The target, a putative nucleotidyltransferase with an HDIG domain from Deinococcus (the sequence may be a single domain of it): MGLALEVRDGETKGHTDRVTALALRLARALRWGAYLHDIGKIAIPDTVLLKPGSLDAYEWAVMRSHVLEGLRFAQTLGFLPQAALEVVADHHERWDGQGYPADKAGHEISLAGRLFALCDVYNALTSERPYKAAWSPRAALAEIEAQAGRHFDPELTQLFVQVIGVHQALSH

The starting design, a 74-residue minibinder: MEEFEKKFEKIVKKFAEDPKKYKKELIKVFKEAEEKGLDFEFVIVILKNLIREKGDEETIKLFLKVIFEEMEKE

Predicted complex (target, then binder):
């Protein structure tokens, strides 16, 4: 009785510990990706990077090159997990295939890239900036939900809205 | 915040000149920057200026390695 219960208990703890360790590794990879997704901007000329006002079509092509330049640079570091490299590569791809640089659609976009897109846009919408007032969490979630199946993975969007929506309701 | 940004930039430059001496100070100020919500775009501008001054990417790689090794300890 006691040995059998202890073995089952140990296996349950072992499974929980392994799942926790995997989740932490994924979270760390997303954190690395969040820091580095725009590192390719070190290669963008100041005349484009710091330009006031709108970019023309040529300047936009130069700006978009930060994705591939960032991936090249991040790969030379040698210590990044694959999911962090996937965020760098995929952070401007869209679920509907209208993103860049590779026009990936749907599940061609890495899981890490699809998750990061939701977090990045939510943070951008809810953050106050010198020239932009922060959106309410409710307004940000509504916009994200409206983009399900276009900008965002619809299944991940549903989960994201449910998780973030419950958290915001409890915080108010 | 502008005073903190000047402090951060100064420490990054000191680290670039003598990484062994300023490694711990860099880690401290980066953690403080995270707590204050410093925009990483500002860090990118500092790193870009360092490339312009030093003529290579090796200092940037060392900076990133130090920061990311510290984050692995969390």
């Amino acid at each position: 009785m006691g040995l059998a219960l202890e073995v089952r208990d140990g296996e349950t703890k072992g499974h929980t510990d392994r799942v926790t360790a995997l989740a932490l590794r994924l979270a760390r990879a997303l954190r690395w990706g969040a820091y580095l997704h725009d590192i390719g901007k070190i290669a963008i000329p100041d005349t484009v990077l710091l330009k006031p006002g709108s970019l023309d079509a040529y300047e936009w092509a130069v700006m978009r090159s930060h994705v591939l330049e960032g991936l090249r640079f991040a790969q030379t570091l040698g210590f990044l997990p694959q999911a962090a490299l996937e965020v760098v590569a995929d952070h401007h791809e869209r679920w509907d295939g209208q993103g860049y640089p590779a026009d990936k659609a749907g599940h061609e976009i890495s899981l890490a890239g699809r998750l990061f897109a939701l977090c990045d846009v939510y943070n951008a919408l809810t953050s106050e900036r010198p020239y932009k007032a922060a959106w309410s969490p409710r307004a940000a979630l509504a916009e994200i939900e409206a983009q399900a199946g276009r900008h965002f993975d619809p299944e991940l969007t549903q989960l994201f809205v449910q998780v973030i929506g419950v958290h915001q309701a409890l915080s108010h | 915040m502008e005073e903190f940004e000047k402090k951060f930039e100064k420490i990054v430059k000191k680290f670039a000149e003598d990484p062994k001496k300023y490694k711990k100070e860099l880690i401290k100020v980066f953690k403080e920057a995270e707590e204050k919500g410093l925009d990483f775009e500002f860090v990118i501008v500092i790193l870009k200026n360092l490339i312009r001054e030093k003529g290579d990417e090796e200092t940037i790689k060392l900076f990133l390695k130090v920061i990311f090794e510290e984050m692995e300890k969390e």

The site is mostly helical. On the target, W32, Y35, L36, I39, I42, F73, L77 and the loop residue F79 offer a nonpolar surface, accompanied by the charges of R31, D38, K41, D46 and R72. The binder meets it mainly with helices 3 and 4, plus part of helix 2. Everything said here about structures and binding comes from computed predictions, with nothing measured. Each step edits the incumbent, the best design so far, and is compared with it.

Is predicted binding up, down or flat after K48I+R52A? Down, sharply. In the incumbent, both helix 3 residues form salt bridges with target D46, and K48 also lies against target I42 and hydrogen-bonds to the backbone of target I44. The variant cannot be placed reliably, plausibly because neither isoleucine nor alanine can pair with the aspartate.

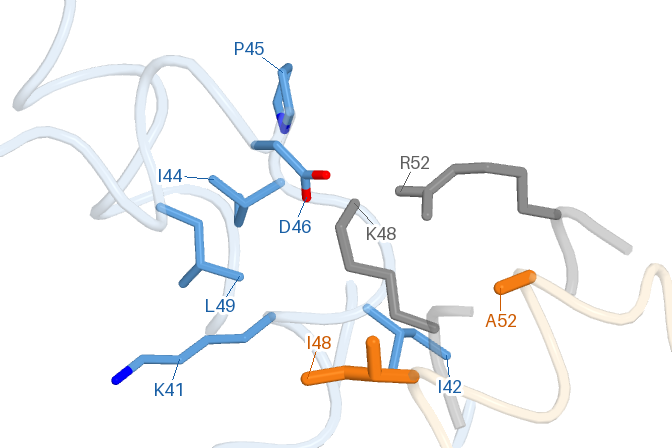
K48I+R52A laid onto the earlier design's pose near target I42, I44 and D46, with old side chains gray, new ones orange and target residues blue. Only one of the repeated predictions is pictured each time, with dashes for its possible hydrogen bonds; the description keeps to bonds found in a majority of the models.

Would F30A+E72V be expected to make the binder better? Probably not; it looks much worse. Binder F30, on helix 2, rests against target Y35, and binder E72, on helix 4, against target W32. No dependable pose emerges with the shorter side chains. Lost cover for the two rings may be the cause, but the edits cannot be separated.

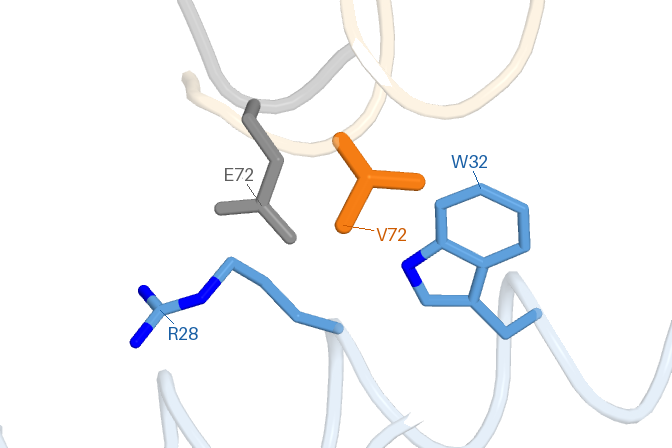
E72V with target R28 and W32.

Up, down or flat: how does F30W+F68V affect modelled binding? Down. Binder W30 keeps the contact with target Y35. On helix 4, however, F68 spans target W32, Y35, L36, F79 and L80, while valine reaches only W32 and F79. Valine is probably too small for this hollow, though the tryptophan may contribute to the loss.

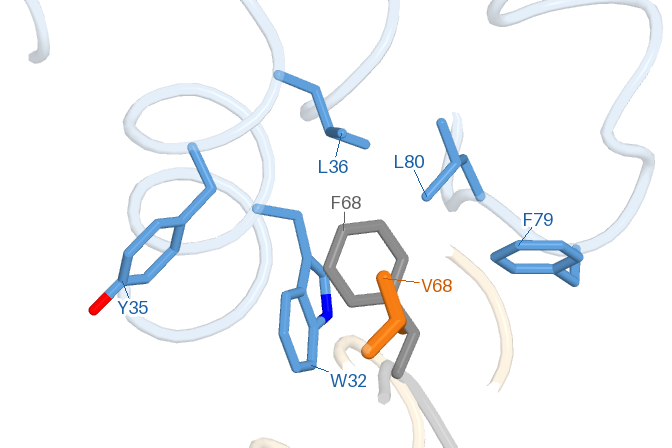
F68V among target W32, Y35, L36, F79 and L80.

Does E41R+I60Q affect how the binder is predicted to bind? It seems to: binding weakens. Binder E41, on helix 3, sits near the like charge of target D38 but forms a salt bridge with target K41; arginine gives that up and merely grazes target L49. On helix 4, I60 lies against target F73, where polar glutamine only brushes F73 and I42. Both positions appear to trade a useful contact for a marginal one.

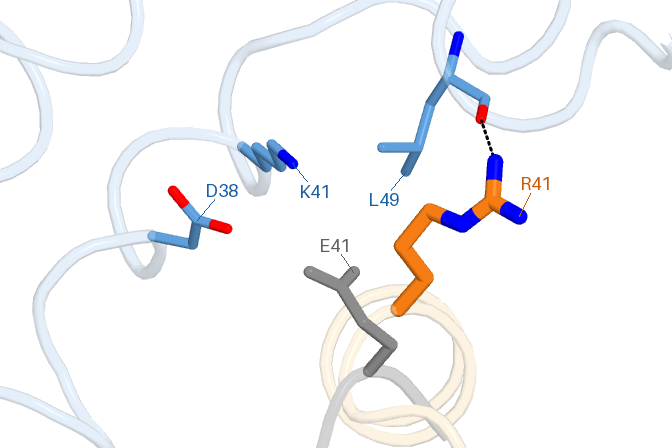
E41R with target D38, K41 and L49.

Does computed binding go up, down or stay flat after K48F+E57D? Down. Binder F48 still touches target I42 but loses the salt bridge to target D46 and the backbone hydrogen bond. On helix 4, D57 stays against target F73 yet no longer pairs with target R72, presumably being too short. Either missing salt bridge could matter.

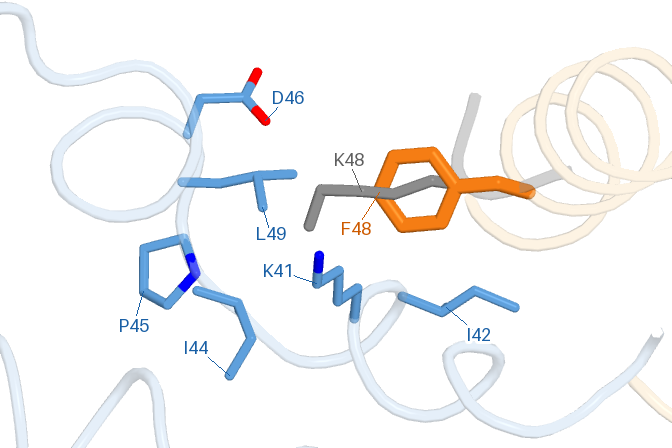
K48F with target I42, I44 and D46.

Is E34F+F68H likely to improve the binder? Probably not; it looks far worse. Binder E34, on helix 2, forms a salt bridge with target R31 and a hydrogen bond with target Y35, and phenylalanine can supply neither. Histidine puts a smaller, more polar ring into the oily hollow that F68 fills. The variant's pose is uncertain, so both explanations are inferences.

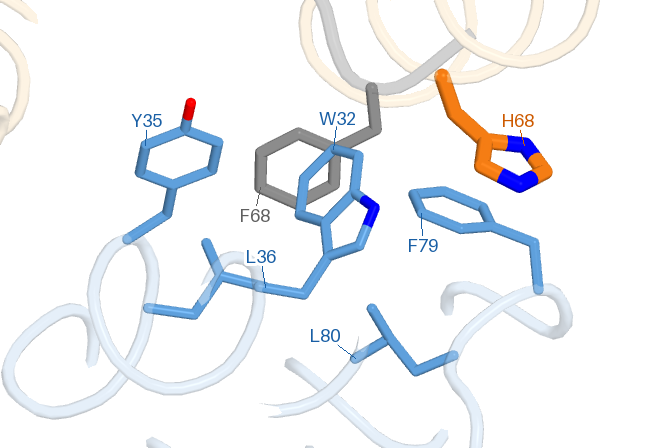
F68H among target W32, Y35, L36, F79 and L80.

What does F40W+K48F do to predicted binding: up, down or flat? Down, by a wide margin, with no trustworthy pose. Binder F40, on helix 3, lies against target Y35, and tryptophan may crowd that spot. K48F again removes a charge facing target D46. The fall exceeds that of K48F+E57D, which suggests that the accompanying edit matters too.

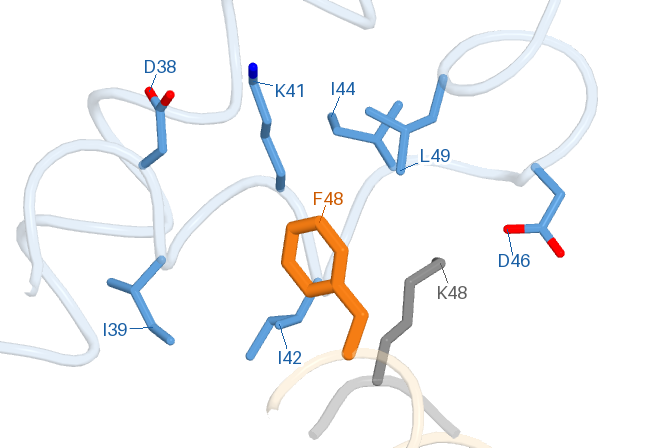
K48F with target K41, I42, I44 and D46.

Does E35K+M71Q change modelled binding? It seems to: binding improves. Binder position 35, on helix 2, has no lasting contact with the target before or after. On helix 4, M71 rests against target R31, W32 and Y35, whereas glutamine hydrogen-bonds to all three and still lies against W32. Binder I67 also reaches target W32, while binder E34 and E41 lose their salt bridges. The amide is the likelier source of the gain, although this pair cannot establish that. Both edits enter the incumbent.

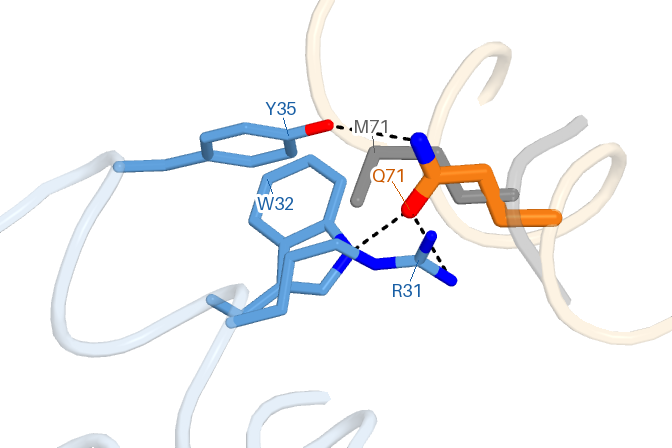
M71Q with target R31, W32 and Y35.

After K48V+F68Y, is expected binding up, down or flat? Down, steeply. Binder V48 keeps the contact with target I42 but loses the salt bridge to target D46. Binder Y68 touches target W32, F79 and P81, just as F68 does in the incumbent. The contacts therefore cast more suspicion on the lost charge.

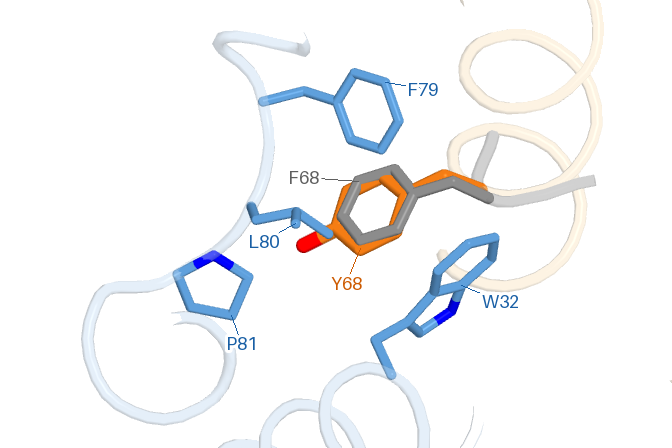
F68Y with target W32, F79, L80 and P81.

Would K48E+R52L make for a better predicted binder? Probably not; it looks much worse. Both of the binder's positive partners for target D46 disappear, and one becomes negative. No convincing pose is found, which is consistent with repulsion replacing attraction at the aspartate.

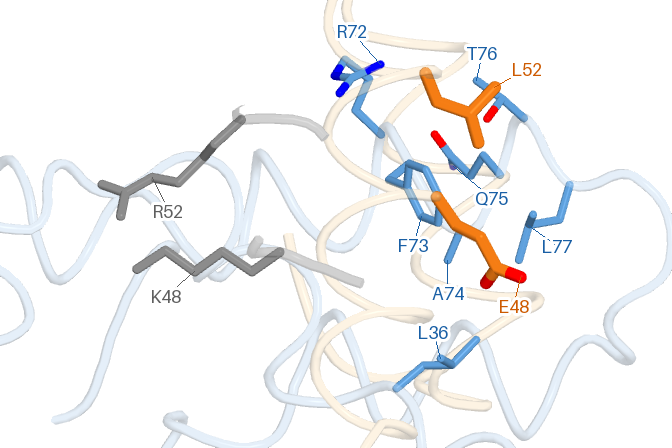
K48E+R52L laid onto the earlier design's pose, with target L36, R72, F73, T76 and L77 among the residues drawn.

Up, down or flat: where does F68W+Q71M take computed binding? Down. Binder W68 keeps target W32 and F79 but loses P81. Methionine at binder position 71 touches target R31, W32 and Y35 without glutamine's hydrogen bonds. Added contacts from binder F30 and I44 apparently do not compensate.

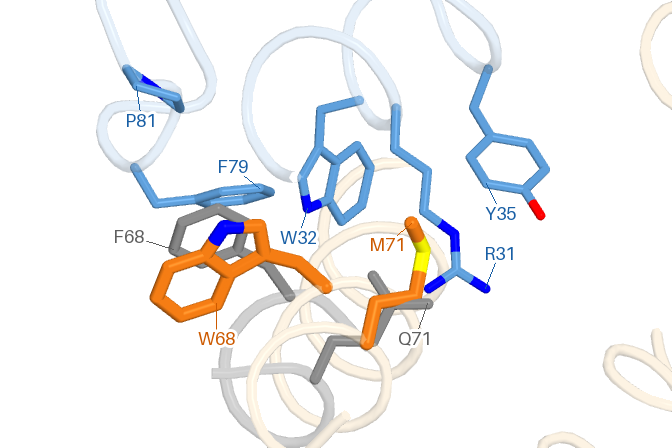
F68W+Q71M with target R31, W32, Y35, F79 and P81.

Is Q71F+E72L predicted to affect binding? It seems so: binding weakens greatly. Binder Q71 hydrogen-bonds to target R31, W32 and Y35, while binder E72 just brushes target R28. With two nonpolar replacements, the binder has no reliable placement. The end of helix 4 may need polar groups to face these arginines.

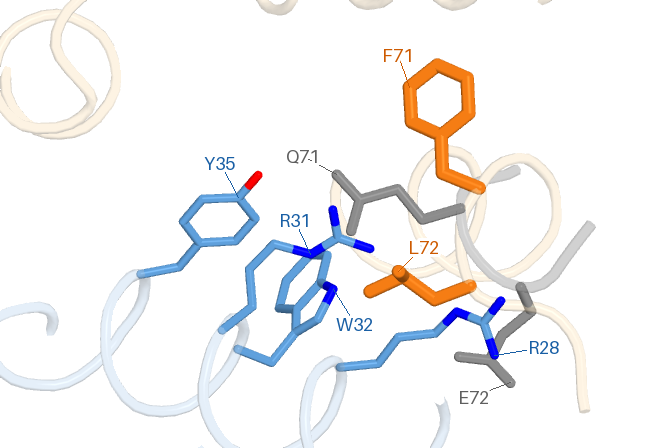
Q71F+E72L laid onto the earlier design's pose near target R28, R31, W32 and Y35.

Is modelled binding up, down or flat after E34R? Down, heavily. Binder E34 only skims target Y35 in the incumbent, and arginine makes no persistent contact. Elsewhere, binder I67 loses its contact with target W32, and binder Q71 its hydrogen bond to that residue. A positive charge near target R31 may disturb this region, but the direct contacts explain little of so large a fall.

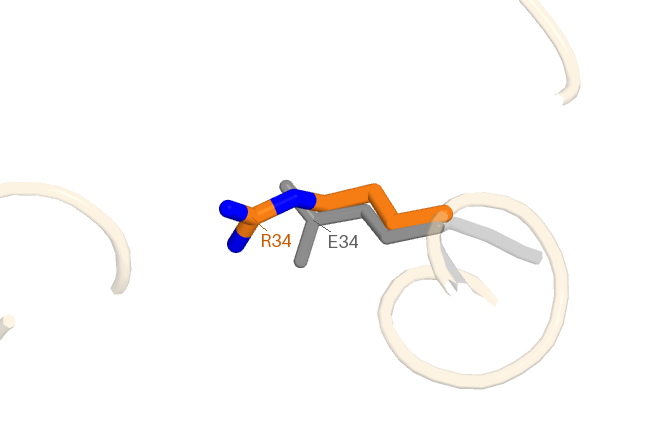
E34R, with the old binder laid onto the new pose and no target residue close enough to be drawn.

Should F40Y+I44V be expected to improve the binder? Probably not; it looks worse. Binder Y40 still meets target Y35, but the smaller V44, also on helix 3, leaves target I39 for K41 and I42, and the whole pose shifts. Either the added hydroxyl or the reduced bulk could unsettle the helix.

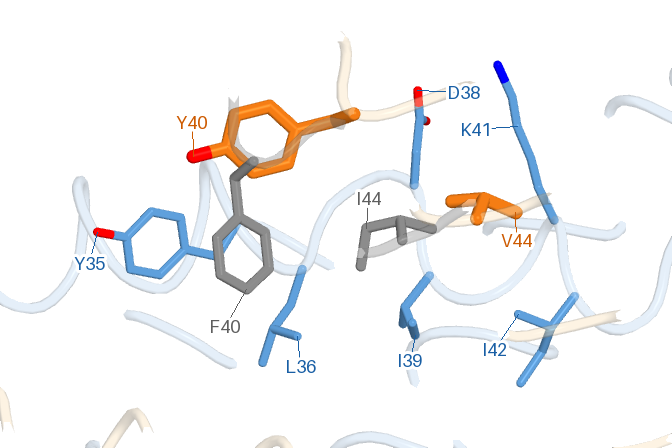
F40Y+I44V with target Y35, I39, K41 and I42.

How does K48R move predicted binding: up, down or flat? Up. Arginine keeps lysine's salt bridge with target D46 and its contact with target I42, and it also reaches target L49. Its longer side chain and broad charged tip seem to cover more surface while preserving the charge pair. This single edit joins the incumbent.

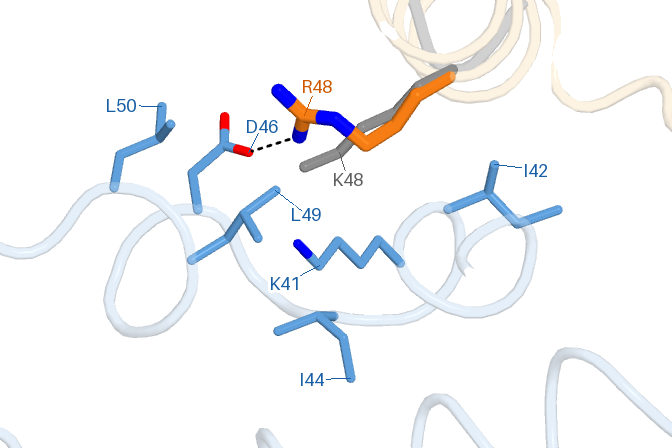
K48R with target I42, D46 and L49.

Does L64V alter computed binding? It seems to: binding weakens. Binder L64, in the middle of helix 4, nestles among target W32, L36, F73 and L77. Valine loses F73 and picks up F79. The shorter side chain probably fills this nonpolar patch less well, and its branching is also less suited to a helix.

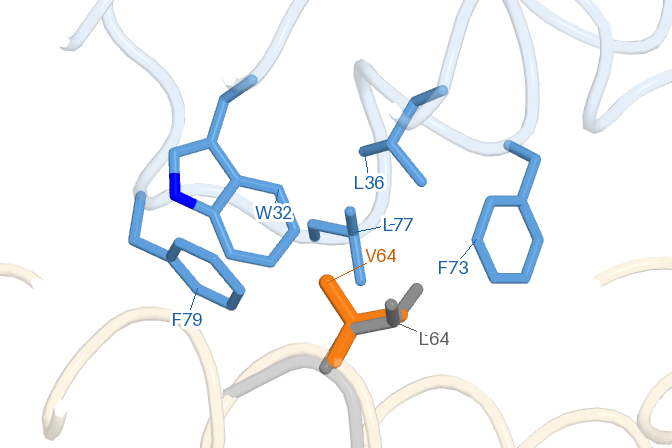
L64V among target W32, L36, F73, L77 and F79.

Up, down or flat: what is the prediction for binding after Q71M? Down, and strongly. Methionine touches target R31 and Y35, but the hydrogen bonds to these and to target W32 vanish. Binder I67 also loses target W32, and binder K61 its hydrogen bond to target T76. Binder E34 and E41 regain their salt bridges, apparently to little avail. Made alone, this reversal supports glutamine as the useful half of E35K+M71Q.

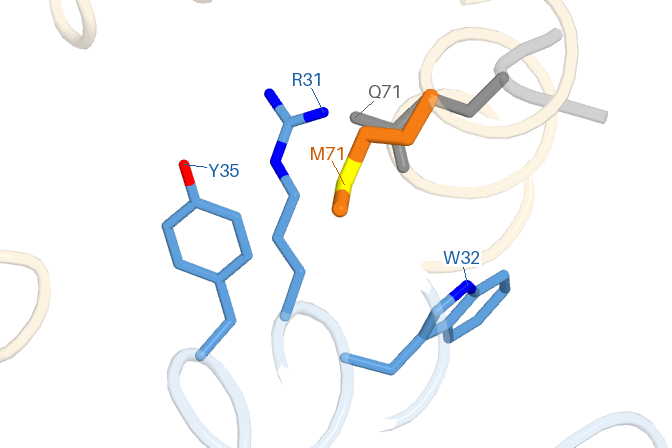
Q71M with target R31, W32 and Y35.

Would I51K+F68Y be predicted to make the binder better? Probably, yes. On helix 3, K51 lies against target I42 as isoleucine does, presumably through its carbon chain. Binder Y68 keeps target W32 and F79, adds P81, and hydrogen-bonds to the backbone of F79. That bond is an attractive explanation, but F68Y is never tested alone, and it makes no such bond in the much poorer K48V+F68Y. Both edits are kept.

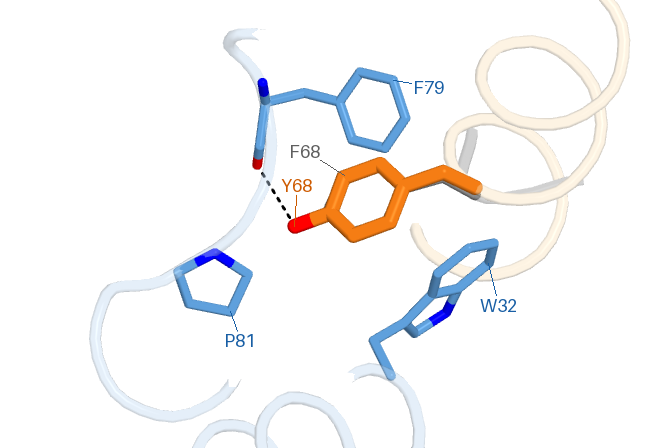
F68Y with target W32, F79 and P81.

The best design overall carries E35K+K48R+I51K+F68Y+M71Q. Its predicted binding is far better than that of the starting design, and its interface is modelled with confidence.

Its sequence: MEEFEKKFEKIVKKFAEDPKKYKKELIKVFKEAEKKGLDFEFVIVILRNLKREKGDEETIKLFLKVIYEEQEKE

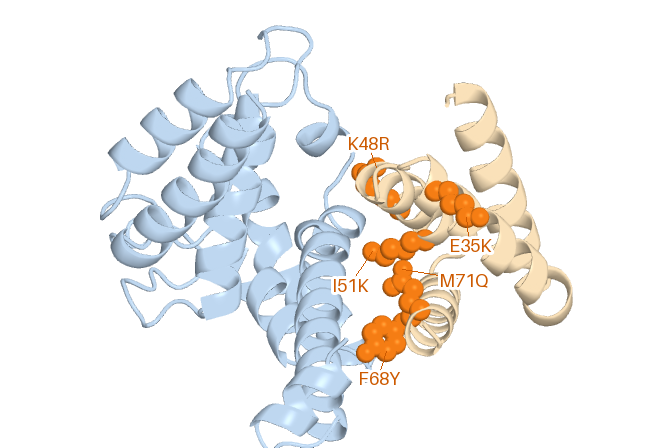
The whole final complex, with the target pale blue, the binder pale orange and the side chains that differ from the start as orange spheres.

What, then, does this target want from a binder? The predictions favor a nonpolar center with well-placed polar groups around it. At the center, they favor leucine over valine at binder position 64, and phenylalanine or tyrosine at 68, against target W32 and F79. Variants with valine, histidine or tryptophan at 68 all fare worse, though each carries a second edit. The best design also keeps binder F30 and F40 against target Y35, binder I44 against target I39, and binder I60 against target F73.

Around that center, single edits give the firmest evidence. Glutamine is favored at binder position 71, where it hydrogen-bonds to target R31, W32 and Y35, and arginine at 48, where it pairs with target D46 and covers I42 and L49. Binder R52 supplies a second partner for target D46, and binder E57 one for target R72, though neither is tested alone. The predictions argue against removing or reversing the positive charges facing target D46, making binder position 71 nonpolar, placing arginine at binder position 34, or shrinking the central nonpolar side chains.